How can a small helical protein grip a surface that is partly oily and partly polar? The target, an ATPase from Sphingomonadales, poses this problem at a site built from helices, strands and loops. Burying nonpolar side chains is generally favorable, but polar groups that lose their water need new partners.

Target sequence: MRQIALPLDELRGGASSSLIITPSNATAFAGLGSAANWPRHCAILVGPARSGKSLMARYFSGQGGTVIDNAEANSAENLFNAWNRAQESVVPLLLISRWLPADWNIALPDLKSRLGSAMLLEIGAPDDEMVEQLLQKQLADRGAAITMDALSYVKRRIERSYAGIESFARAANAMALAENAPVNLTLVKKVLDA

Starting minibinder, 82 residues: SIESRLIFRILELIAEEFKARKIIKENGIEDDEELEKIIDEFEDVADNPELSLEEIVKKLEEIIKELNKVVAERLKEVKANQ

Every structure here is computed, and every binding outcome is inferred from those models rather than measured. Each step makes a variant of the parent, the best design so far, and is ranked against it.

## Step 1: E12T

Can E12T be regarded as beneficial for engaging the target?

Result: No, it is predicted to be detrimental. In binder helix 1, Glu12 only grazes target Ala30 and Gly33, whereas threonine settles against target Phe29 and Gly33. The binder shifts, gaining contacts around Phe29 but losing the hydrogen bonds from its Ser1 and Ser4 to the target backbone. That trade probably explains the setback, and Glu12 stays.

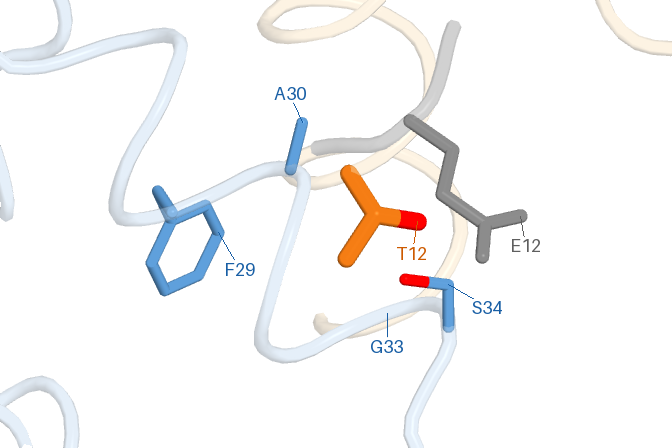
E12T beside target Phe29, Ala30 and Gly33, with the old side chain gray, the new one orange and target residues blue. These views use one predicted model apiece and draw its polar contacts as dashes; the discussion ignores those that don't recur across predictions.

## Step 2: D47E

With D47E, is binding tightened or loosened?

Result: Greatly tightened, by the look of the model. Asp47, in binder helix 2, scarcely reaches target Ala5. Glutamate, one methylene longer, lies against the target strand at Ile4 and Ala5 and hydrogen-bonds to the Ala5 backbone. Binder Pro49 also meets target Pro7. The extra reach appears to outweigh a lost salt bridge between binder Asp44 and target Arg2. D47E is carried forward.

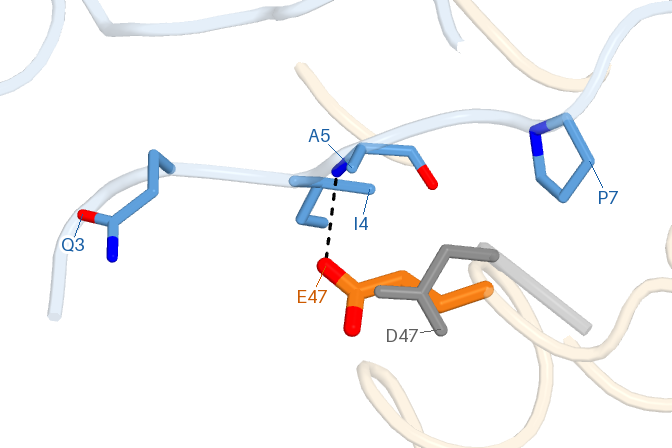
D47E beside target Gln3, Ile4, Ala5 and Pro7.

## Step 3: E47F

Does E47F reduce binding?

Result: Yes, it reduces predicted binding. The binder's new phenylalanine leaves target Ile4 and Ala5 for Arg2 and Gln3. Its ring cannot replace the hydrogen bond to the strand, suggesting that this position needs a polar tip as well as reach. The parent keeps Glu47.

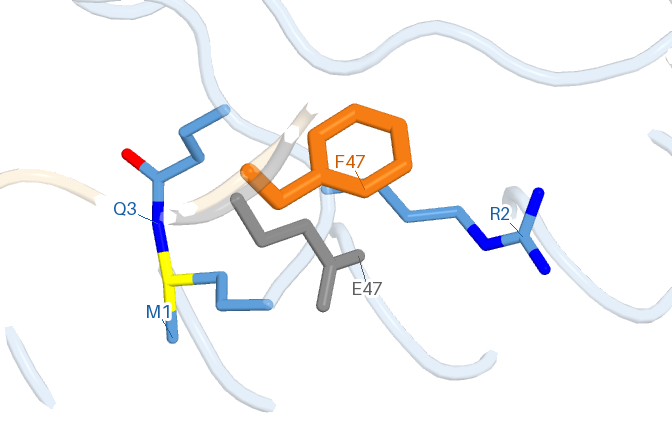
E47F near target Met1, Arg2 and Gln3, with the old binder laid onto the new pose.

## Step 4: R21Q

Is R21Q beneficial for engaging the target?

Result: Yes, it is predicted to be beneficial. At this position in binder helix 1, both side chains rest against target Arg2. Glutamine plausibly helps by preserving the contact without putting two positive charges together. R21Q joins the parent.

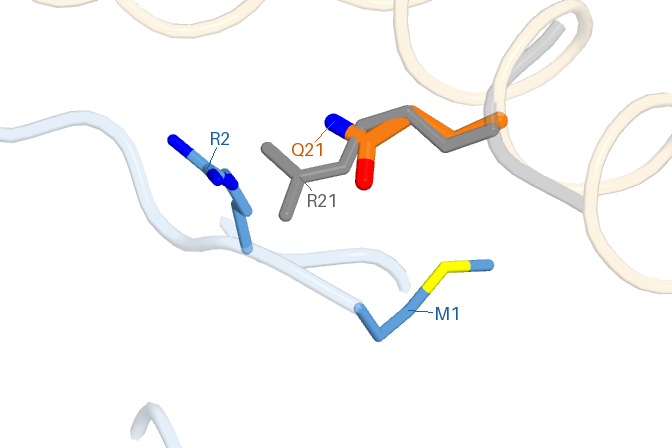
R21Q beside target Met1 and Arg2.

## Step 5: K25E and I56T

With K25E and I56T together, is binding tightened or loosened?

Result: Tightened, according to the prediction. Lys25 in binder helix 1 has no lasting target contact, while glutamate just brushes target Arg2, where a negative charge may be welcome. Position 56, in binder helix 3, stays off the interface with either residue. Neither substitution is tested alone, so neither can take the credit. Both are carried forward.

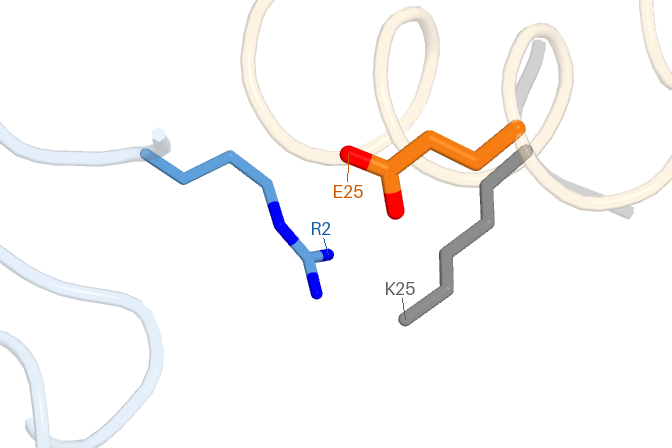
K25E near target Arg2.

## Step 6: P49E

Does P49E reduce binding?

Result: No, predicted binding holds. In this binder loop, glutamate touches target Pro7 just as proline does. Contacts from binder Glu12 to target Gly33 and from binder Glu47 to target Ile4 drop away without evident cost. With no gain, Pro49 stays.

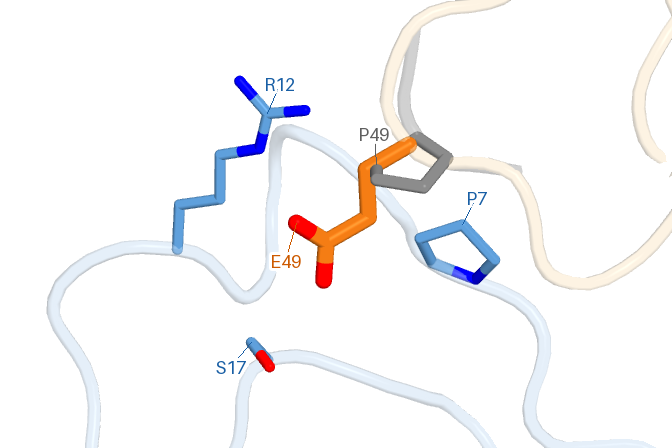
P49E with target Pro7, Arg12 and Ser17.

## Step 7: S1T and F18P

Can S1T with F18P be regarded as beneficial?

Result: No, the pair is predicted to be severely detrimental. In the parent, Ser1 forms a backbone hydrogen bond with target Gly62, and Phe18 in helix 1 nestles among target Arg2, Gln3, Ile4, Ile21, Thr22, Pro23 and Ala26. The variant cannot be placed reliably on the target. Proline removes the aromatic ring and tends to disrupt helices, a plausible cause, though the two substitutions are not separated. Neither is kept.

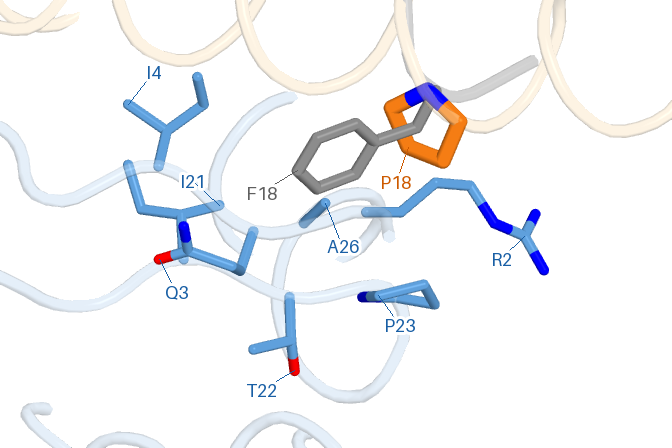
F18P among target Ile4, Ile21, Pro23 and Ala26, with the variant laid onto the parent's pose.

## Step 8: I29L

Does I29L tighten or loosen binding?

Result: Seemingly neither, in the model. This binder loop position makes no sustained contact with the target as either isoleucine or leucine, so a neutral exchange is unsurprising. The parent is unchanged.

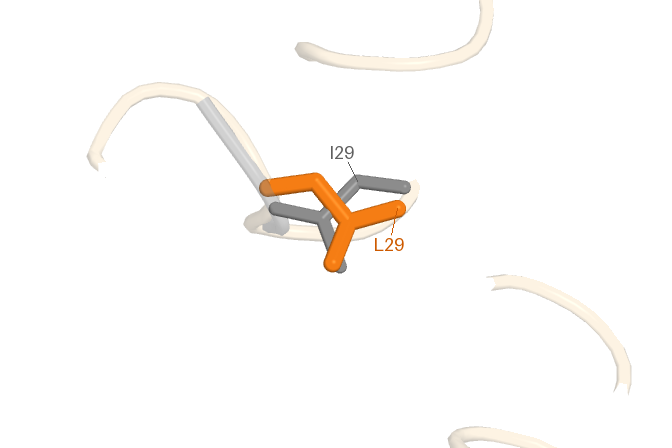
I29L, with no target residue close enough to be drawn.

## Step 9: S1N

Does S1N reduce binding?

Result: No, binding is expected to hold. The binder's first residue bonds to target Gly62 backbone to backbone, and asparagine preserves that link. The side chain probably matters little for such a bond. Ser1 stays.

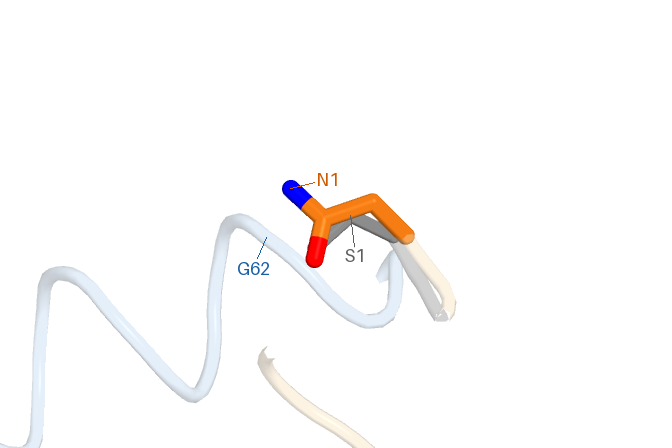
S1N beside target Gly62.

## Step 10: F18W

Can F18W be regarded as beneficial?

Result: No, it is predicted to be strongly detrimental. Tryptophan touches the same target residues as binder Phe18, so the local contacts do not explain the drop. Farther along the helix, binder Leu11 loses target Met56, and binder Glu12 loses target Ala30 and Gly33. The larger ring may keep the helix from seating fully. Phe18 is retained.

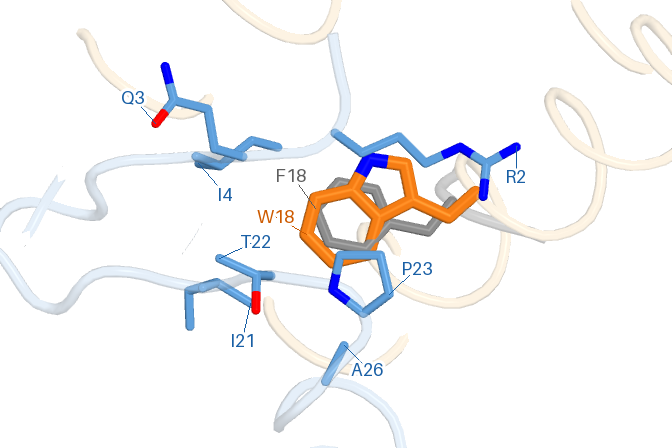
F18W among target Ile4, Ile21, Thr22, Pro23 and Ala26.

## Step 11: S4L

With S4L, is binding tightened or loosened?

Result: Loosened, by the look of the prediction. Ser4, early in binder helix 1, sits against target Tyr59, Gly62 and Gln63 and hydrogen-bonds to the Tyr59 backbone. Leucine still touches Tyr59 and Gly62 but loses Gln63 and the bond. Extra nonpolar bulk seems a poor exchange for the hydroxyl, and Ser4 stays.

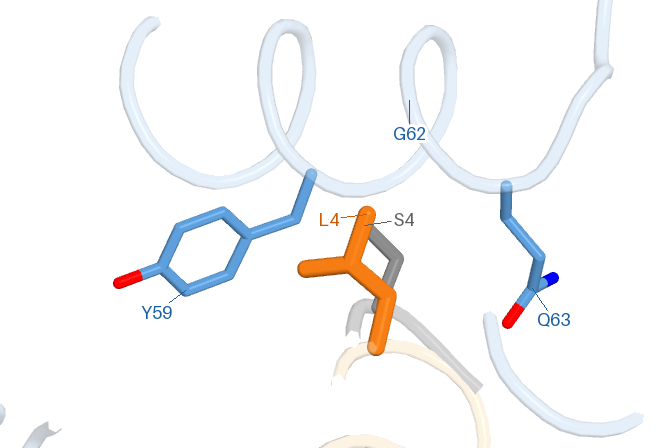
S4L beside target Tyr59, Gly62 and Gln63.

## Step 12: R5K

Does R5K reduce binding?

Result: No, modelled binding holds. Arginine and lysine both carry a positive charge, and from this spot in binder helix 1 both merely skim target Gln63. Little seems to depend on the choice, and the parent keeps Arg5.

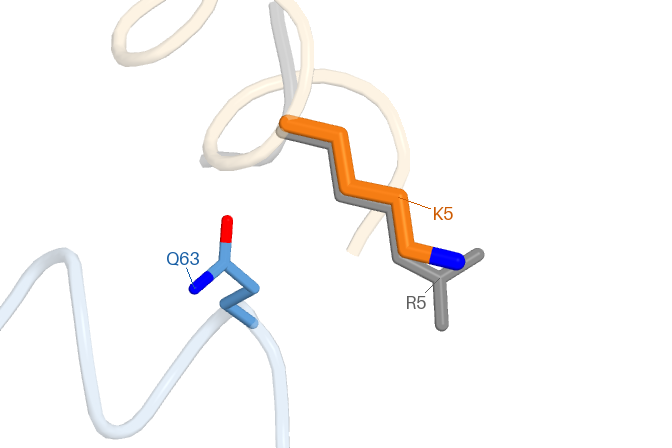
R5K near target Gln63.

## Step 13: S4H and P49M

Are S4H and P49M together beneficial for engaging the target?

Result: No, they are predicted to be detrimental. Binder His4 keeps serine's neighbors but loses the hydrogen bond to target Tyr59, while binder Met49 maintains the contact with target Pro7. The missing bond echoes S4L, although this pairing cannot establish the cause. Neither substitution is kept.

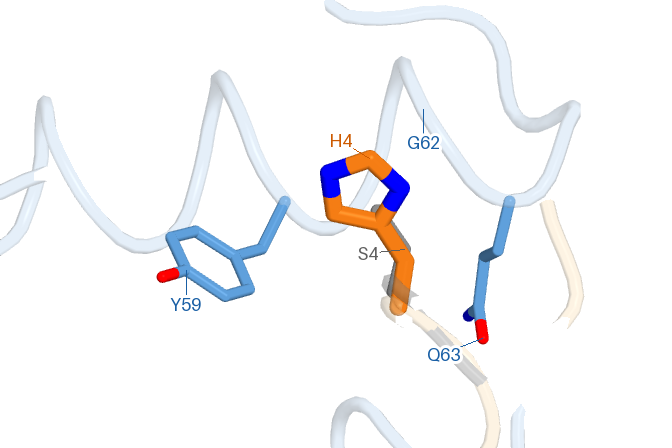
S4H beside target Tyr59, Gly62 and Gln63.

## Step 14: I7V

With I7V, is binding tightened or loosened?

Result: Neither, as far as the prediction shows. Valine is one carbon smaller but still reaches target Leu8 and Tyr59 from binder helix 1. Either branched nonpolar side chain appears adequate, and Ile7 stays.

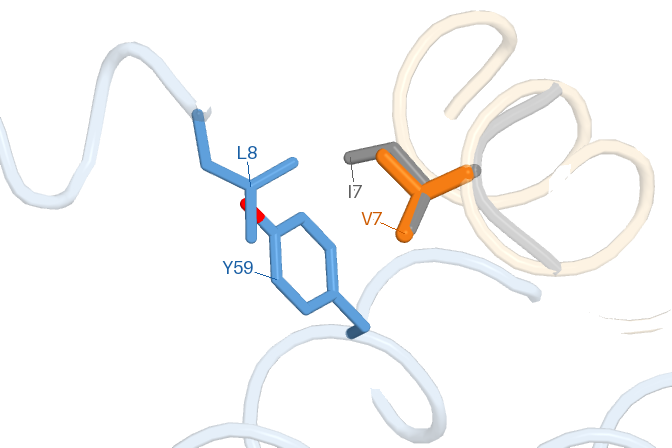
I7V beside target Leu8 and Tyr59.

## Step 15: F8I and A15L

Do F8I and A15L together reduce binding?

Result: Yes, they sharply reduce predicted binding. In the parent's helix 1, Phe8 fits among target Leu32, Gly33, Tyr59, Phe60 and Gln63, while Ala15 lies against target Ala26. The variant yields no trustworthy bound arrangement. Isoleucine may leave a gap, leucine may crowd its neighbor, or both. Neither is carried forward.

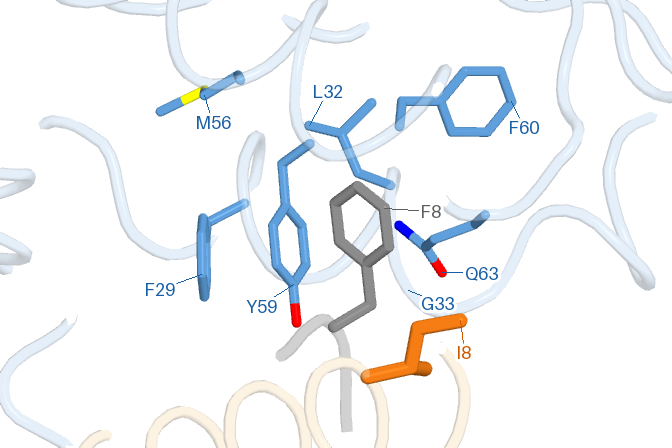
F8I among target Phe29, Leu32, Met56, Tyr59 and Phe60.

## What the target favors

The best design carries R21Q, K25E, D47E and I56T. Its predicted binding ranks far above that of the start, and its interface is modelled with confidence.

Final sequence: SIESRLIFRILELIAEEFKAQKIIEENGIEDDEELEKIIDEFEDVAENPELSLEETVKKLEEIIKELNKVVAERLKEVKANQ

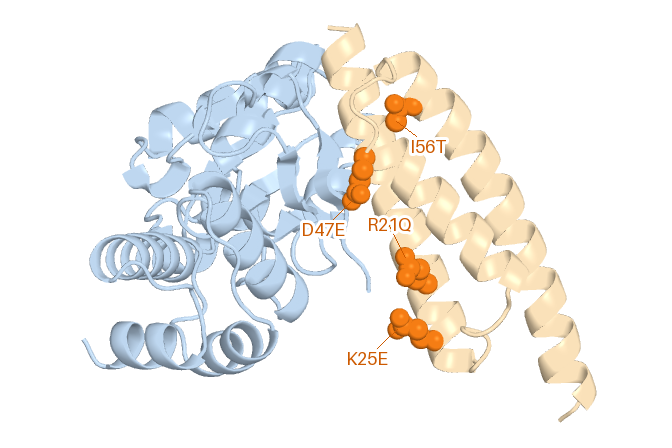
The final complex, with the target pale blue, the binder pale orange and side chains that differ from the start as orange spheres.

The predictions favor a nonpolar face on binder helix 1, where Phe8 and Phe18 are accompanied by Ile7, Ile10, Leu11, Ile14 and Ala15. Valine also serves at position 7. In binder helix 2, Phe42, Glu43 and Ala46 gather around target Ile4.

They also favor polar side chains sized to meet the target backbone: a small serine at binder position 4 for target Tyr59, and glutamate at position 47 for target Ala5. Near target Arg2, neutral glutamine is preferred to arginine at binder position 21, while Glu25 and Thr56 are supported only as a pair. Binder positions 1, 5, 29 and 49 tolerate the single substitutions tried.

The models argue against giving the binder leucine at 4, threonine at 12, tryptophan at 18, or aspartate or phenylalanine at 47. His4, Ile8, Leu15 and Pro18 also warrant caution, though each appears only alongside another substitution.